What makes an antibody Fv a better binder for a bacterial DUF3303 domain-containing protein?

The target is a DUF3303 domain-containing protein from Bacteria, and the binder is an antibody Fv made of a VH and a VL.

Target sequence: MKYIVTYEIRSAGRDAAIARFKATGGPTPPGATLLGRWTRADFSGGYALVESDDVTAVLQFALSWNDLIEIGVEPVVEDAALAEVLGRMS

Starting VH and VL: VH: EVQLQQSGAEIVRSGASVKLSCAASGFPITSIAIHWVKQRPEQGLEWIGWIAAQTGLTAYAPKFQGKATMTADTSSNTAYLQLSRLTSEDTAVYFCNGVTYGPNGDIINYWGQGTTLTVSS VL: DVLMTQTPLSLPVSLGDQASISCRSSQSLLLLDDIYDLEWYLQKPGQSPKLLIYKASNRYSGVPDRFSGSGSGTDFTLKISRVEAEDLGVYYCFQSLHLPRTFGGGTKLEIK

Co-folded model of the target and the binder:
Amino acid sequence: MKYIVTYEIRSAGRDAAIARFKATGGPTPPGATLLGRWTRADFSGGYALVESDDVTAVLQFALSWNDLIEIGVEPVVEDAALAEVLGRMS
Amino acid sequence: EVQLQQSGAEIVRSGASVKLSCAASGFPITSIAIHWVKQRPEQGLEWIGWIAAQTGLTAYAPKFQGKATMTADTSSNTAYLQLSRLTSEDTAVYFCNGVTYGPNGDIINYWGQGTTLTVSS
Amino acid sequence: DVLMTQTPLSLPVSLGDQASISCRSSQSLLLLDDIYDLEWYLQKPGQSPKLLIYKASNRYSGVPDRFSGSGSGTDFTLKISRVEAEDLGVYYCFQSLHLPRTFGGGTKLEIK
């Protein structure tokens, strides 16, 4: 399953978040694959596309960061699965 | 448990290049950052740079820009440090240092055993 | 580069003594609200460095409570309350806030 992870960087946590990223590279934990990461041009936050068969790996990723920055996690449906569901509605 | 196993000692001629390895076991290298540290004989520790193996993102200390190249191979779970245009100043022990975070943001820190590089004229 | 200055360079002690090692940085190591991005390492002869203290005062897992770290801003101290034979080696302070990350010059703890 794929997830959109949204992160918001507030002024108070900005320097600490940068330091943690510089120390760790911001990796996903075992069981989750990072497919892409984008930071907004104003450094207000960003997005990560994560794939995992285990939602607890996605939760662990969020817990690694949400002491410093706001983390949102949304499961998403891609067009192939969407088309299959919509085809059953008629 | 994470373990970092470094390659064996190297003796290399001045002017040549060498590639040192740091193999992770017990944890995927994609979940850690690998830092490289140099220690010349009877001298202190010097940070070379780091690589995020998952993305290939790197940062180097200015002193090592152009001297060192860090790479990672996720299929073999191994990080590499390549040193070019070797001189006697490159004679040192090179350590890999694995850094990740645990729950609540605590830093978790692992060290390889070091690789001795000797540059001969 | 942030310069990390350690004193003393060599510290001879008797077993059971208290030992104190100073580290001064050329720039503030303040990370967040009285949290400082300063680490202490011990390197025993022939071994890799091992983390003792992180964030200036937090003992790393498995480190005996005779080790303590303190300090703020640019001035930091590592104390060993009762030196034991296994504490022999070179102690390094290390800042990880500023790039490039930098080590102090080291303090050799020598047991008489």

The structures here are computed, and so is every effect on binding: each one reflects how a structure prediction model rated the interface, not a measurement.

Round 1 pairs VH T100Q with VL L32A (residues are counted straight along each chain). Introduce both and what you get is a large predicted decline in binding, so the template stays as it was. VH T100, in CDR-H3, has only a light contact with target T24, while VL L32, in CDR-L1, rests against target A16. With both edits in, the model can't place the binder reliably, so there are no new contacts to read. The alanine is smaller and would offer less greasy surface to A16, which may contribute, but the pair can't be separated.

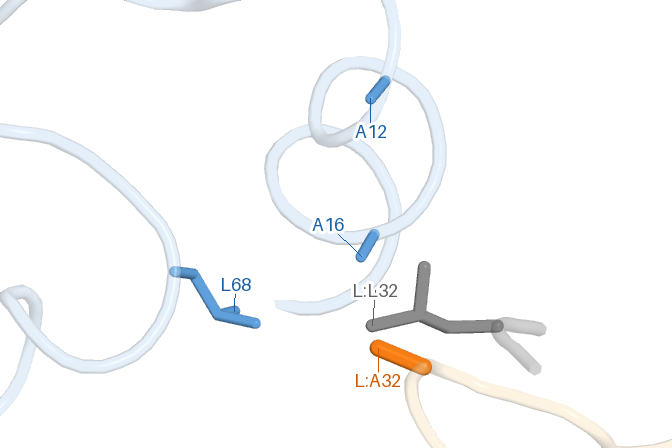
Close-up of VL L32A, with the old side chain gray, the new one orange, and target residues A12, A16 and L68 blue. Throughout, dashed lines are the polar contacts of just the one model drawn; the description keeps to bonds found in a majority of the models.

Round 2 is a single edit in CDR-H3. Entry VH V99I — effect: predicted unfavorable for binding. The template is kept. V99 sits lightly against target A23 and T24, and the isoleucine holds no steady contact with either. Both side chains are greasy, so lost hydrophobicity isn't the explanation; the extra bulk may simply fit poorly in this setting.

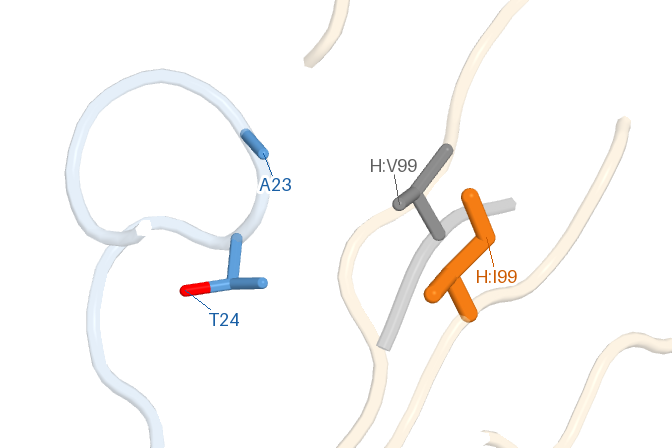
Close-up of VH V99I with target residues A23 and T24.

Round 3 stays in CDR-H3 and fills in two glycines. Scored VH G102S with VH G105N. Verdict: a large predicted loss, and the template doesn't change. G102 lightly touches target S64, and G105 does the same with target R20, S64 and D67. The modelled complex no longer settles once both are replaced. Glycine has no side chain and is unusually flexible, so either replacement could disturb the loop, but the round doesn't say which one matters.

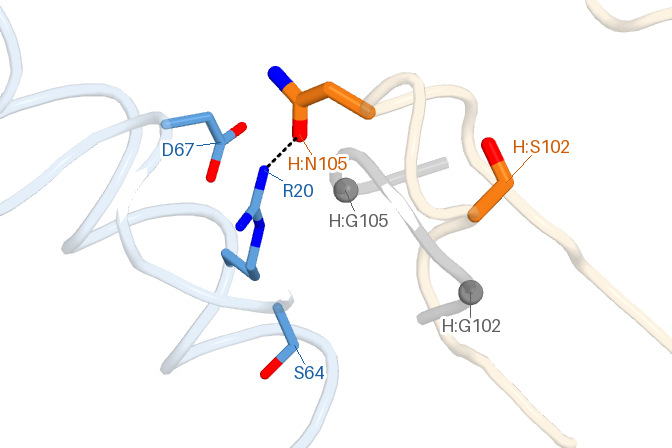
Close-up of VH G105N and G102S with target residues R20, S64 and D67.

Round 4 moves to CDR-H2. A change is made to the binder: VH W50Y. The predicted outcome for binding is a steep decline, and W50 stays in the template. That tryptophan lies against target K22 and G25, and its side chain hydrogen-bonds to the backbone of K22. Tyrosine is also aromatic and can also hydrogen-bond, but it is smaller, so lost contact area is a reasonable inference. The variant has no dependable pose to confirm it.

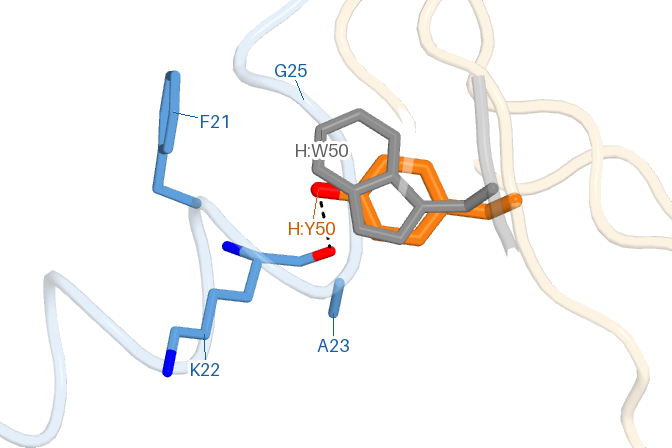
Close-up of VH W50Y with target residues F21, K22, A23 and G25.

Round 5 combines four edits: VH T100G, VL I35V, VL L97F and VL L99D. The combined variant has been scored against the template. Its predicted binding was judged better, and all four are carried forward. In CDR-L3, L97 starts with light contacts to target A19 and K22; F97 lies firmly against I18 and A19, and its backbone hydrogen-bonds to K22. L99 starts out resting on K22, and D99 forms a salt bridge with it. That is plain chemistry: an acid suits a lysine better than a greasy side chain does. VL R101 also gains a side-chain hydrogen bond to the backbone of K22, although its positive charge sits near the lysine's. There are costs too, since VH S31 and VH W50 lose hydrogen bonds to the target backbone at T28 and K22. G100 still only grazes T24, and V35, like I35, has no steady contact. The CDR-L3 changes look like the likeliest source of the gain, but the four edits arrive together.

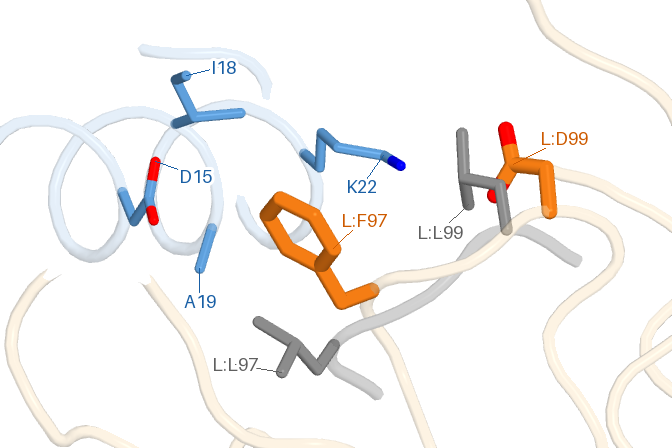
Close-up of VL L97F and L99D with target residues D15, I18, A19 and K22.

Round 6 tests one of those four by reversing it: VH G100T. Regarding the target, this variant was predicted to be a worse binder than the template, so G100 stays. T100 actually touches slightly more, reaching target P27 as well as T24, and VH N104 gains a backbone-to-backbone hydrogen bond with target L63. Against that, VH A33 loses its backbone hydrogen bond with T24, and VL F97 loses its contact with I18. My inference is that a side chain at 100 crowds the loop and costs more nearby than it earns.

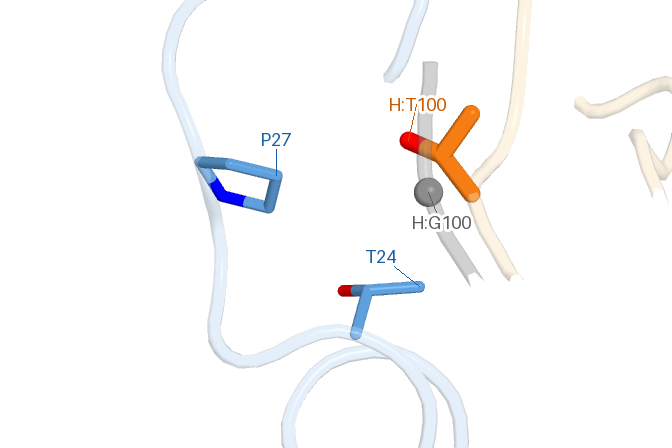
Close-up of VH G100T with target residues T24 and P27.

Round 7 returns to CDR-L1. Introduce VL L32G and what you get is a predicted improvement in binding, so G32 joins the template. In the current template, L32 no longer has a steady contact with the target, and neither does G32. The one recorded difference is that VL R101 is no longer crowded against the like-charged K22. A bulky greasy side chain that touches nothing may be better removed, but the contacts only partly explain the gain.

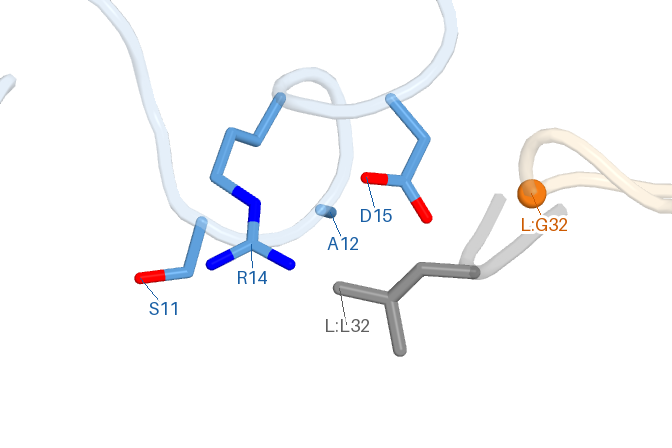
Close-up of VL L32G with target residues S11, A12, R14 and D15.

Round 8 tries isoleucine at VH 99 again, now with a second CDR-H3 edit. Entry VH V99I plus VH N104G — effect: predicted unfavorable for binding. Neither is kept. V99 now rests properly on target A23, whereas I99 makes only glancing contact with A23 and T24. G104 gains a backbone-to-backbone hydrogen bond with target L63, but VH A33 loses the one it had with T24. The weaker fit at A23 and the lost bond may outweigh the new one, though the two edits aren't separated here.

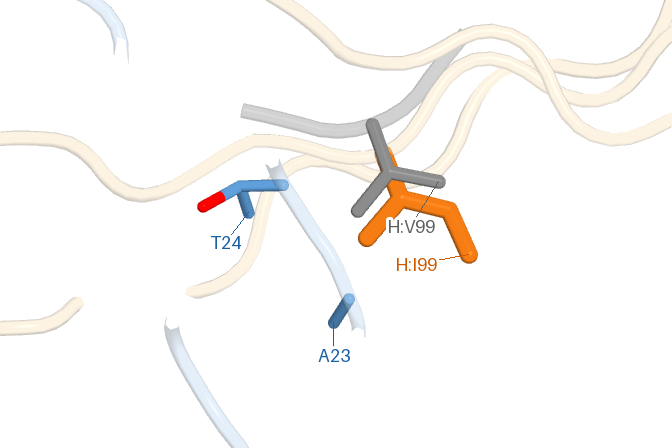
Close-up of VH V99I with target residues A23 and T24.

Round 9 changes four heavy-chain positions at once. Scored VH P28R, T30Y, A33L and L57T. Verdict: a large predicted loss, and the template stands. P28 lies on target P30, T30 lightly touches P27 and T28, A33 sits on T24 with a backbone hydrogen bond, and L57 covers F21. The model finds no reliable arrangement for the variant. Leucine at 33 is much larger than the alanine it replaces, and threonine at 57 gives F21 less greasy surface, so either could hurt. Blame can't be assigned among the four.

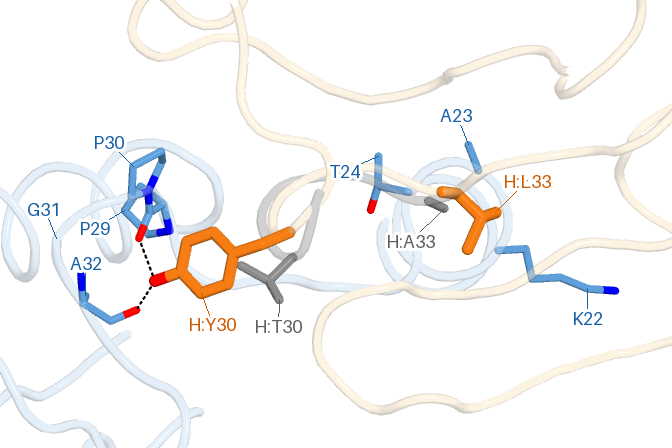
Close-up of VH A33L and T30Y with target residues K22, A23, T24, P29, P30, G31 and A32.

Round 10 touches both chains. A change is made to the binder: VH G102Q with VL F97N. The predicted outcome for binding is a sharp decline, and both are dropped. F97 rests on target D15, I18 and A19. N97 keeps the backbone hydrogen bond to K22 but loses all of that packing, as expected when a small polar side chain replaces an aromatic one. Position 102 has no steady contact before or after. VH A33 also loses its bond with T24, and VL L31 its contact with A16. The loss at 97 is the clearest clue, not proof.

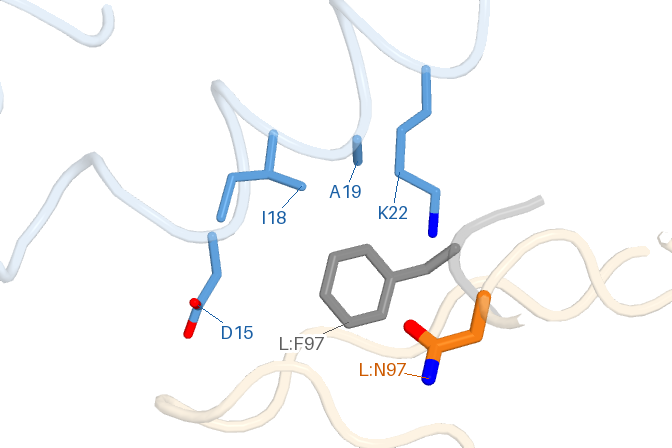
Close-up of VL F97N with target residues D15, I18, A19 and K22.

Round 11 revisits CDR-H2 with VH W50Q. The variant has been scored against the template. Its predicted binding was judged worse, so W50 remains. The tryptophan now rests on target G25. Glutamine's side chain does hydrogen-bond to the backbone of K22, but the contact with G25 is gone. The inference is that this spot rewards broad aromatic surface more than one extra polar contact.

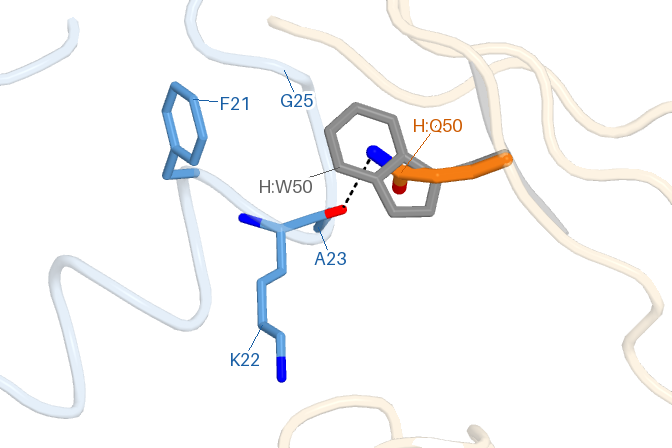
Close-up of VH W50Q with target residues F21, K22, A23 and G25.

Round 12 pairs VH I32F in CDR-H1 with VH Y101R in CDR-H3. Regarding the target, this variant was predicted to be a far worse binder than the template, which stays put. I32 lightly touches target T24 and P27, and Y101 rests on S64. The variant gives no trustworthy pose. Arginine gives up the aromatic ring and brings a positive charge to a region that includes target R20, while phenylalanine is bulkier than isoleucine. Either could be responsible.

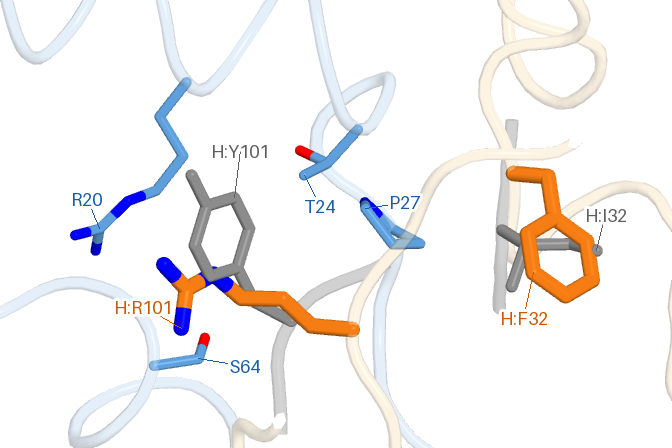
Close-up of VH Y101R and I32F with target residues R20, T24, P27 and S64.

Round 13 isolates a familiar edit in the current template. Introduce VH V99I and what you get is a predicted decline in binding; V99 stays. This time I99 keeps the contact with target A23. The losses are on the light chain, where L31 comes off D15 and F97 comes off I18 and A19. The slightly larger side chain may shift how the two chains sit, but that is only an inference.

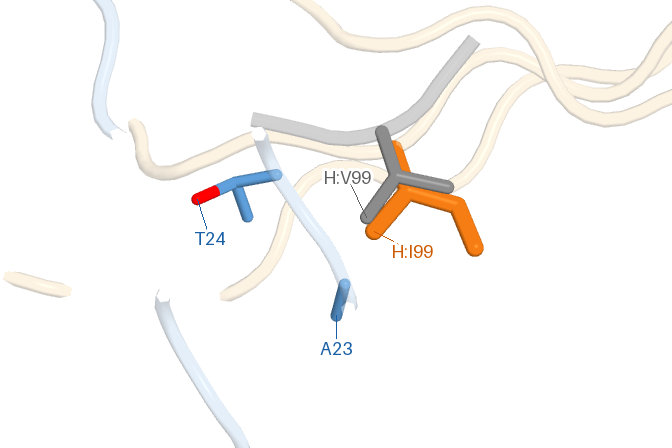
Close-up of VH V99I with target residues A23 and T24.

Round 14 puts the same edit beside a change in CDR-H1. Entry VH I32V with VH V99I — effect: predicted favorable for binding. Both are carried forward. V32 keeps the light contacts with target T24 and P27, and I99 still rests on A23. VH Y101 now also reaches T28 and P30, and the backbone of VH N104 hydrogen-bonds to Q60. One edit trims a side chain while the other extends one, so the sizes may compensate. I32V isn't tested alone, so its own share is unknown.

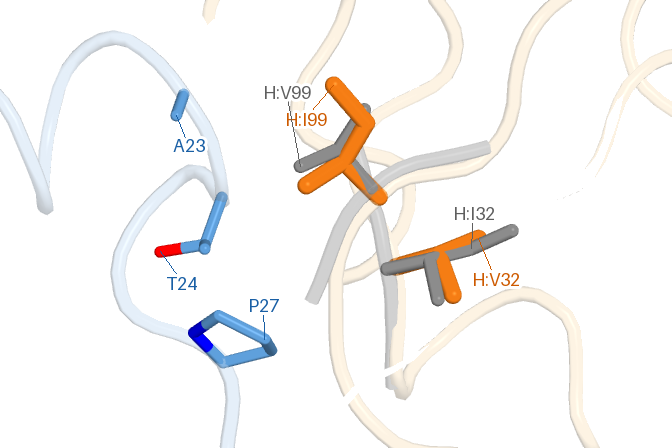
Close-up of VH V99I and I32V with target residues A23, T24 and P27.

Round 15 asks about VH G100T once more, in this newer template. Scored VH G100T. Verdict: predicted loss, and G100 is kept. T100 again adds a light touch on target P27. VH W50 regains its contact and hydrogen bond with K22, and VH S31 reaches P29. But VH A33 loses its bond with T24, I99 leaves A23, and Y101 leaves P27. As before, a side chain at 100 seems to unsettle its neighbors.

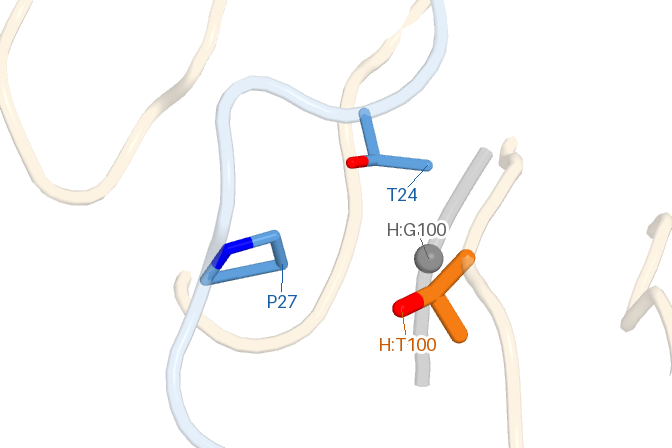
Close-up of VH G100T with target residues T24 and P27.

The overall best is therefore the round 14 design, predicted to bind far better than the starting one.

Final VH and VL: VH: EVQLQQSGAEIVRSGASVKLSCAASGFPITSVAIHWVKQRPEQGLEWIGWIAAQTGLTAYAPKFQGKATMTADTSSNTAYLQLSRLTSEDTAVYFCNGIGYGPNGDIINYWGQGTTLTVSS VL: DVLMTQTPLSLPVSLGDQASISCRSSQSLLLGDDVYDLEWYLQKPGQSPKLLIYKASNRYSGVPDRFSGSGSGTDFTLKISRVEAEDLGVYYCFQSFHDPRTFGGGTKLEIK

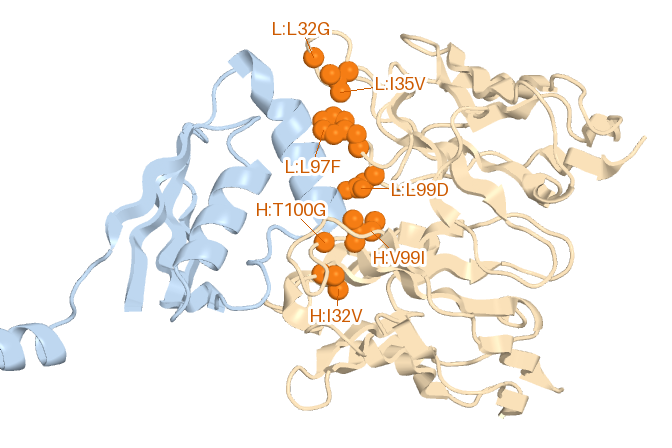
The whole final complex, with the target pale blue, the binder pale orange, and side chains that differ from the start shown as orange spheres.

So what does this target want from a binder, as far as the predictions go? On the light chain, they favor an aromatic at VL 97 against target D15, I18 and A19, and an acid at VL 99 to pair with K22, though both came in as part of a group. Glycine is favored at VL 32, where leucine had stopped making contact.

On the heavy chain, keep W50: both tyrosine and glutamine are predicted to be worse. Keep G100 small, since threonine loses in two different templates. Treat 99 and 32 as a pair, because isoleucine at 99 is favored only alongside V32. Y101 spans target P27 to P30 and S64 in the final model, so an aromatic there looks valuable, while small A33 and greasy L57 cover T24 and F21. The evidence for those three is softer, because their replacements were only tried in combinations.

Be wary of bulk in the tight CDR-H3 loop, of polar swaps where the target offers greasy surface, and of extra positive charge near R20 and K22. Above all, check an edit again when its neighbors change.